Engineer: The target is a SleB domain-containing cell wall hydrolase from Bacillales. Its site mixes aromatic rings, arginines and exposed backbone, so a binder has to cover greasy surface while satisfying polar groups. Our starting point is a 70-residue minibinder.

Target sequence: MAVVRRRASDIRLLARMMRGEAEGELDQGILMVGNVGVNRIRANCSDFKGIRTIPQMVYQRTCPTCSHYAFEVVEKPTFYQKPRNKDIRLAERAVDGMRLWPATQALWYMNPKYINHDVCVTPYWPTRNARFVGRYKHHCFYVATYKECPHFGY

Starting binder: MRFFIFFDDEDDAELFLKIIRKVMKVEVEILGSKTLAVDIENREEFQEFEELLMDFQKKHPNFMVENWEQ

A model of the two together, with the target as the first chain:
Amino acid sequence: MAVVRRRASDIRLLARMMRGEAEGELDQGILMVGNVGVNRIRANCSDFKGIRTIPQMVYQRTCPTCSHYAFEVVEKPTFYQKPRNKDIRLAERAVDGMRLWPATQALWYMNPKYINHDVCVTPYWPTRNARFVGRYKHHCFYVATYKECPHFGY
Amino acid sequence: MRFFIFFDDEDDAELFLKIIRKVMKVEVEILGSKTLAVDIENREEFQEFEELLMDFQKKHPNFMVENWEQ
């Protein structure tokens, strides 16, 4: 059963975001992007308070008055292309509750290659309270603390 | 929560099985020569499990862990 509201157009929207964020990654990496997106909706806390739908999550701005999207892919041509069939299948799996560690409860991810010599560290500016929980290839994954998000995950 | 661990290599699965049974008091089921299931019942067990996964990944990175939320 879906863990977030599921509409066909929302599935395609999520798939487009996942493709754009993880194009060139293996299927697992693409799914993990979907996991983070779904987690943000389900968490509805920390930086994602009030994010309750796939469109709200995908089109979230970097701040309430900011002109830039949190997902840069929204500003790129790839996002406006038809999603691949595999992107749709992976989006459906994410919406249906399939989660891959370390994205299981992750709300943030980053590529540390050019920021910290390819070493995962707690990011300074996304949130002061994010905690590193694991790495998949080129991405470090981070969760919120229980205190910040007491109703999401463990 | 039930986690499924899929290893690329039977030797890694065997090693992980030995380690997790030694260091954690959780139910572990052998689903195949390269596949385990682990039942995590609370936050403390989950944190220990994630630490074990991170440590194991340092030397044995070729596995995937999936969970299906209900």

Analyst: All the structures and outcomes here are computed, and none is measured. The binder's fourth strand pairs with the target backbone at R99 and W101, while its second helix lies across target W101, V133 and Y154. Each variant is compared with the incumbent, the best design so far.

Engineer: Does E69L, in the loop after that strand, improve recognition of the target?

Analyst: Yes, predicted recognition improves, and this variant becomes the incumbent. The glutamate forms salt bridges with target R42 and R99. Leucine gives those up but still lies against both arginines, keeps the backbone hydrogen bond to target G97 and adds contact with G97 and V3. Binder R43 also gains a hydrogen bond to the backbone of target P150. Covering the arginines' carbon chains may be worth more here than pairing with their charges.

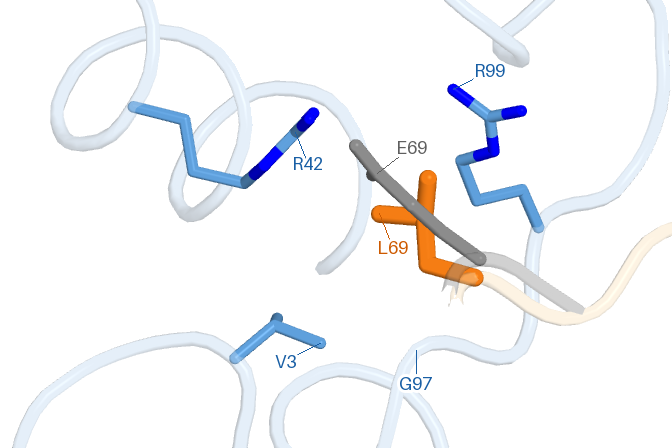
E69L beside target V3, R42, G97 and R99, with the old side chain gray, the new one orange and target residues blue. The close-ups each come from a single predicted structure, whose polar contacts are dashed; the text goes by what most predictions agree on, which may be fewer bonds.

Engineer: Could M54F, in the second helix, weaken the interaction?

Analyst: Unlikely; predicted binding stays similar, so the incumbent stands. Both side chains meet target W101 and F132, and the ring trades V133 for G134. Binder E50 also loses a salt bridge to target R131. Either hydrophobic residue seems acceptable.

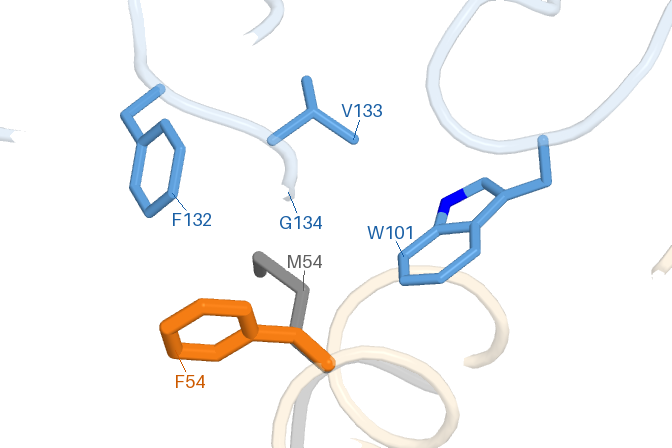
M54F with target W101, F132, V133 and G134.

Engineer: How would V65I, in the fourth strand, change engagement with the target?

Analyst: It weakens modelled engagement sharply and is dropped. Like valine, isoleucine rests against target W101 and hydrogen-bonds with its backbone, so the contacts don't explain the loss. There may be too little room for an extra carbon.

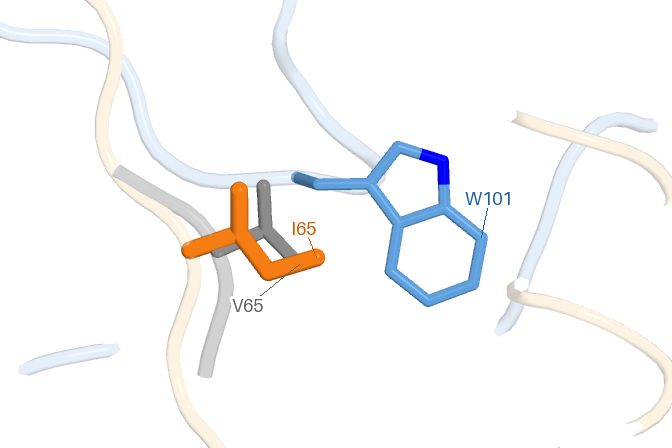
V65I with target W101.

Engineer: Does the loop mutation E41D improve recognition?

Analyst: No; predicted recognition is essentially unaffected, and E41 stays. Both acids only graze target Y154, so shortening the side chain probably has little to disturb.

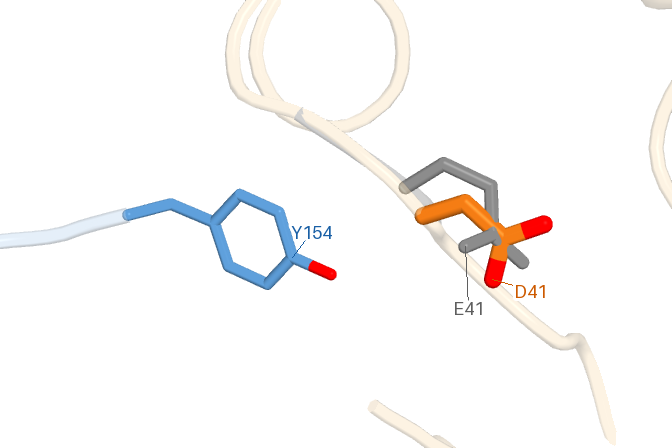
E41D with target Y154.

Engineer: Could L69F weaken the interaction?

Analyst: Yes, the prediction is weaker binding, so leucine remains. Phenylalanine meets the same target residues, V3, R42, G97 and R99, and keeps the backbone hydrogen bond. Binder W68 even gains contact with target G97. No missing contact accounts for the result; perhaps a flat ring fits less well than a branched chain.

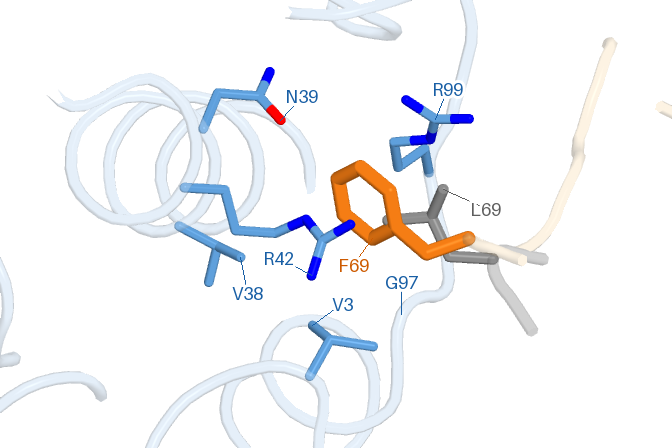
L69F among target V3, V38, N39, R42, G97 and R99.

Engineer: How would L53V and F63L together change engagement?

Analyst: Predicted engagement is far weaker, and neither is kept. L53 in the second helix and F63 in the fourth strand both press against target W101, and the variant has no reliable placement on the target. Shrinking both may leave the tryptophan poorly enclosed, but we can't assign the loss to either mutation.

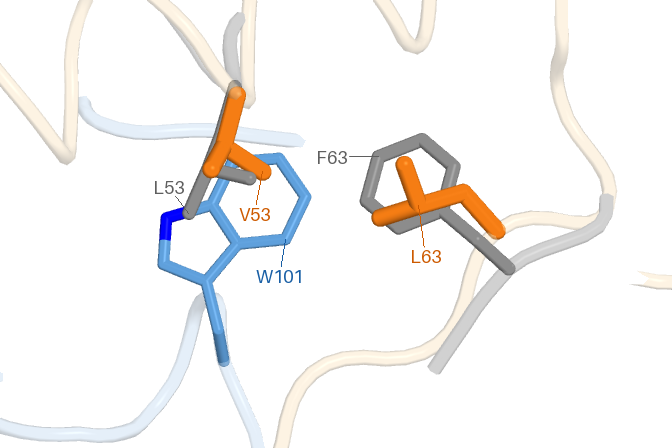
L53V and F63L with target W101, the variant laid onto the earlier design's pose.

Engineer: Does a larger residue, L53W, improve recognition?

Analyst: No, predicted recognition worsens greatly, and L53 stays. Leucine sits against target W101, whereas with tryptophan the binder's position becomes uncertain. A bulky double ring plausibly crowds a space that leucine already fills.

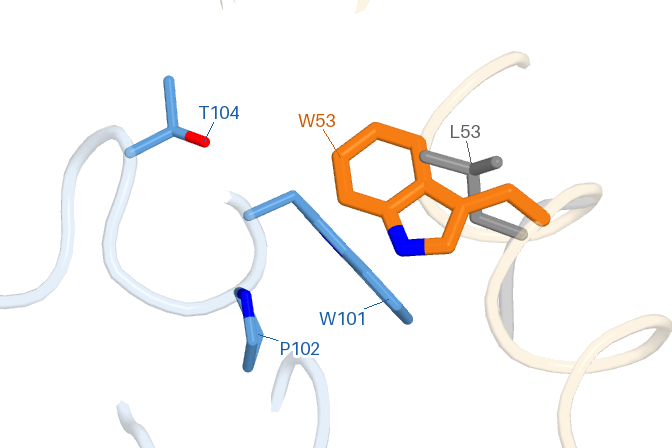
L53W laid onto the earlier design's pose, with target W101, P102 and T104.

Engineer: Could R43L, also in the second helix, weaken the interaction?

Analyst: Unlikely; it is expected to stay similar, and the incumbent is unchanged. Arginine lies against target Y146 and Y154 and hydrogen-bonds to the P150 backbone. Leucine keeps only Y146, and binder I40 loses its contact and backbone hydrogen bond with target Y154. Those interactions appear dispensable, or are offset in a way the contacts don't show.

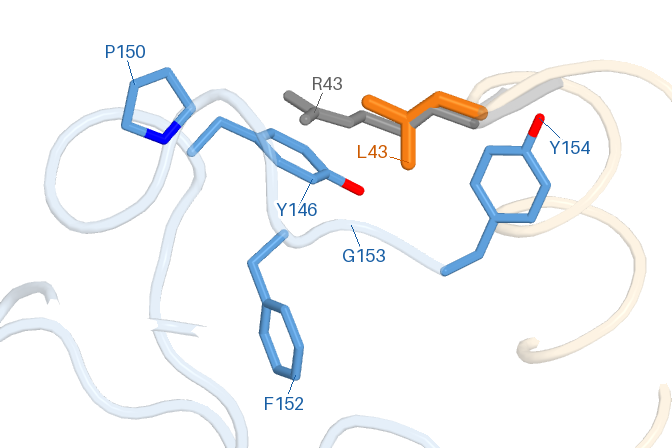
R43L with target Y146, P150, F152, G153 and Y154.

Engineer: How would V65E change engagement?

Analyst: It severely weakens predicted engagement and is discarded. Valine offers target W101 a small nonpolar surface right where the backbones pair, and with glutamate no dependable binding arrangement emerges. Burying a charge there is probably costly. Since isoleucine also fares badly, size seems to matter as well as polarity.

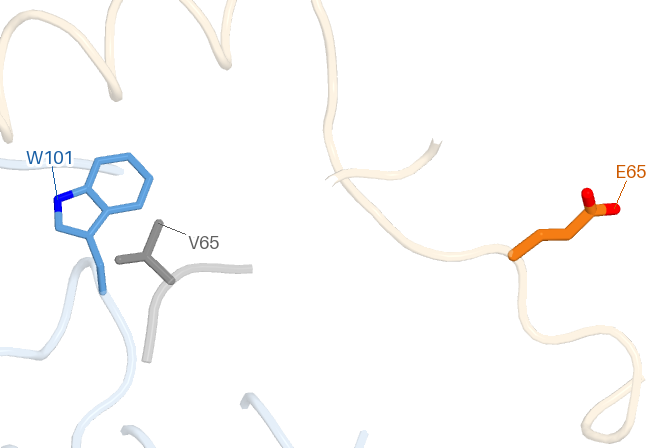
V65E laid onto the earlier design's pose, with target W101.

Engineer: Does Q47Y, in the second helix, improve recognition?

Analyst: No; modelled recognition is about the same, so Q47 remains. Glutamine has no persistent contact with the target, and tyrosine only brushes target R131. A ring can stack against arginine, but this one seems too peripheral to benefit.

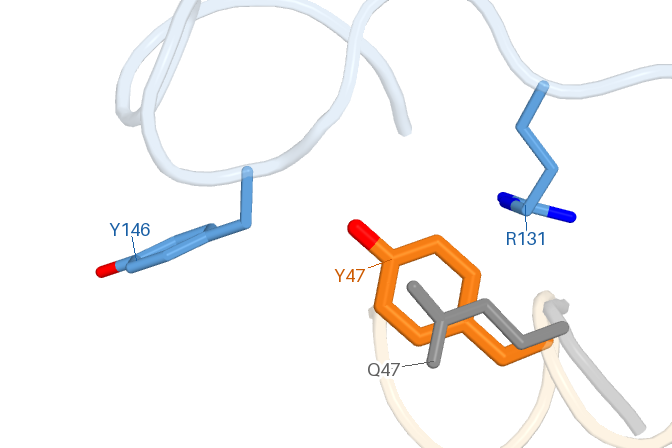
Q47Y with target R131 and Y146.

Engineer: Could R43W weaken the interaction?

Analyst: Yes, it likely weakens it, and the incumbent holds. Tryptophan keeps target Y146 and reaches Q105, but loses Y154 and the hydrogen bond to P150, while binder W68 gains target G97. Leucine loses those same two partners without a clear penalty, so the ring's bulk or shape is the likelier cause.

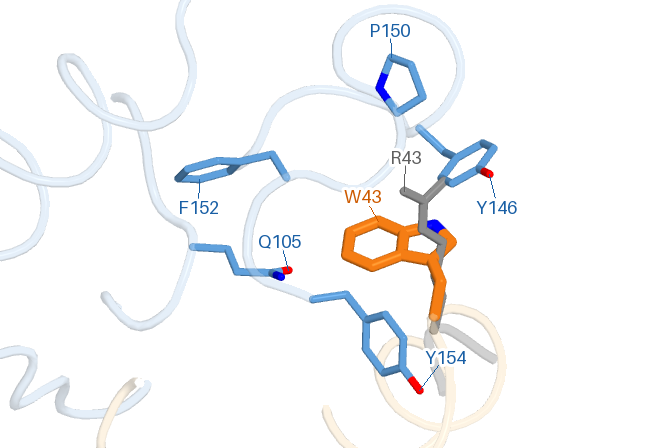
R43W with target Q105, Y146, P150, F152 and Y154.

Engineer: How would E50Y, midway along the second helix, change engagement?

Analyst: Computed engagement falls steeply, so it is not kept. Glutamate forms a salt bridge with target R131 and lies against V133. With tyrosine, the complex has no trustworthy predicted arrangement. Losing the charge and adding bulk could both contribute.

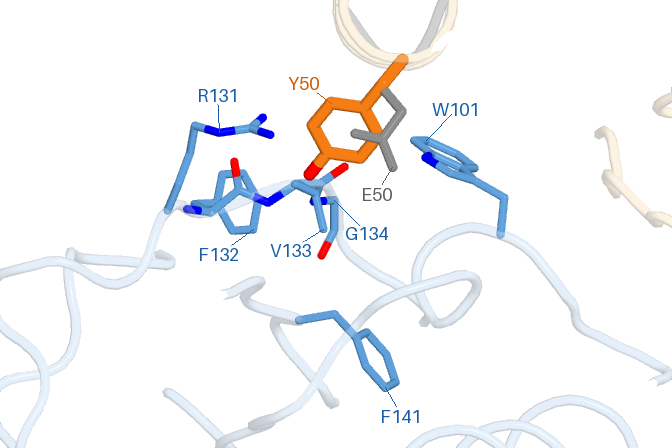
E50Y laid onto the earlier design's pose, with target W101, R131, F132, V133, G134 and F141.

Engineer: Does E50L improve recognition?

Analyst: No, predicted recognition worsens, and E50 stays. Leucine loses target R131 and V133 and makes only glancing contact with W101, which binder M54 no longer rests against. Both substitutions suggest that glutamate suits this spot. The salt bridge may not be the whole reason, since M54F loses it at no evident cost.

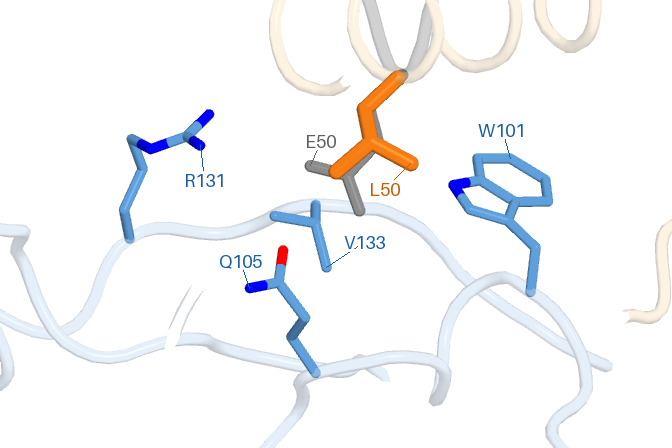
E50L with target W101, Q105, R131 and V133.

Engineer: Could F3H, in the first strand, weaken the interaction?

Analyst: Unlikely; it should strengthen it according to the prediction, and this variant is the new incumbent. Phenylalanine only skims target T104. Histidine hydrogen-bonds to target Y154, although binder I40 loses its backbone hydrogen bond to that residue. A polar ring with a partner seems more useful here than a hydrophobic ring with little to cover.

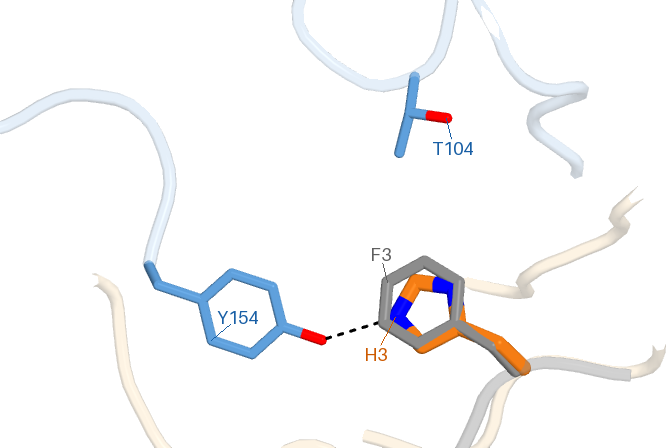
F3H with target T104 and Y154.

Engineer: How would M54F combined with E66A, in the fourth strand, change engagement?

Analyst: It strengthens predicted engagement, and both mutations are carried forward. F54 keeps target W101 and F132 but lets go of V133. E66 lies against target M98 and L100, whereas alanine only lightly contacts those two and R99. Binder Q47 gains target R131, while binder M64 and W68 lose target Y136 and D96, respectively.

The contacts offer no clear explanation. Removing a charge beside nonpolar residues may help, and M54F alone is neutral on an earlier incumbent. But no variant isolates E66A, so the credit belongs to the pair.

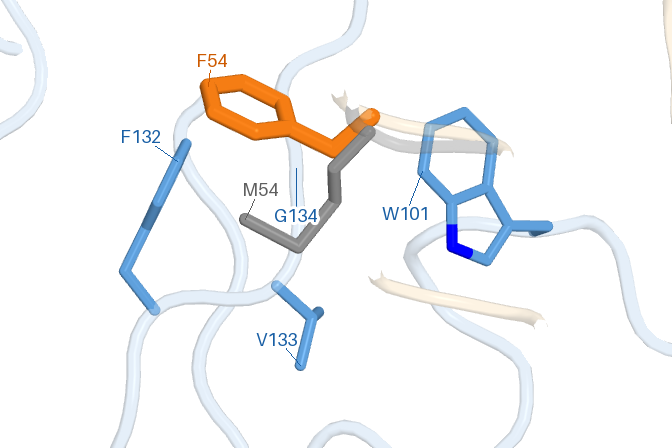
M54F with target W101, F132, V133 and G134.

Engineer: Does R43W improve recognition on this incumbent?

Analyst: No, predicted recognition worsens again, and arginine stays. Here R43 hydrogen-bonds to the backbones of target P150 and Y154 and lies against Y146 and Y154. Tryptophan contacts only Q105 and Y146. Along the helix, binder E50 regains the salt bridge to target R131 as Q47 loses that residue, and F54 trades target W101 for G134. The repeat supports the inference that tryptophan fits this position poorly.

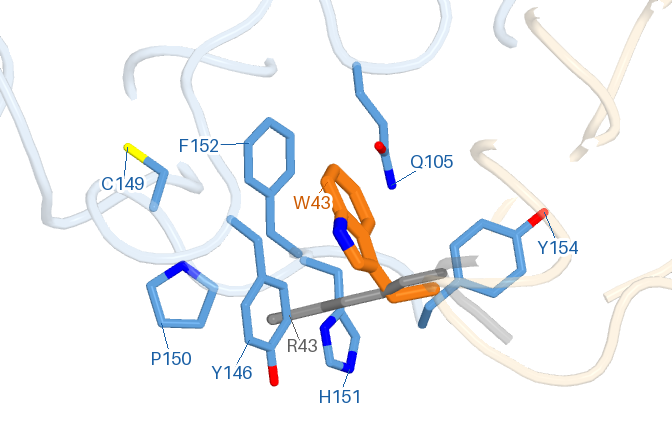
R43W with target Q105, Y146, C149, P150, H151, F152 and Y154.

Engineer: Which design is best overall?

Analyst: The one carrying F3H, M54F, E66A and E69L. It is predicted to bind far better than the start, with a confidently modelled interface.

Final binder: MRHFIFFDDEDDAELFLKIIRKVMKVEVEILGSKTLAVDIENREEFQEFEELLFDFQKKHPNFMVANWLQ

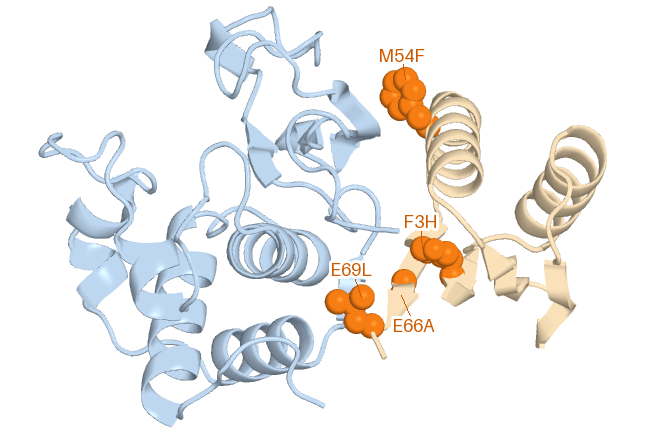
The whole final complex, with the target pale blue, the binder pale orange and side chains that differ from the start as orange spheres.

Engineer: What does this target want from a binder?

Analyst: The predictions favor a close hydrophobic fit around target W101, supplied by binder L53, F63, V65 and phenylalanine or methionine at 54. Beside it, binder V65, N67 and L69 hydrogen-bond to the target backbone at W101, R99 and G97. Leucine is the preferred residue tried at 69, against target R42 and R99, and alanine at 66 is favored in combination with F54.

Polar side chains are favored elsewhere: glutamate at binder position 50, near target V133 and R131, and histidine at 3, bonding to target Y154. Position 43 accepts arginine or leucine, and positions 41 and 47 tolerate the changes tried.

The predictions argue most strongly against isoleucine or glutamate at 65, tryptophan at 53, tyrosine at 50, and shrinking 53 and 63 together. They also disfavor leucine at 50, tryptophan at 43 and phenylalanine at 69.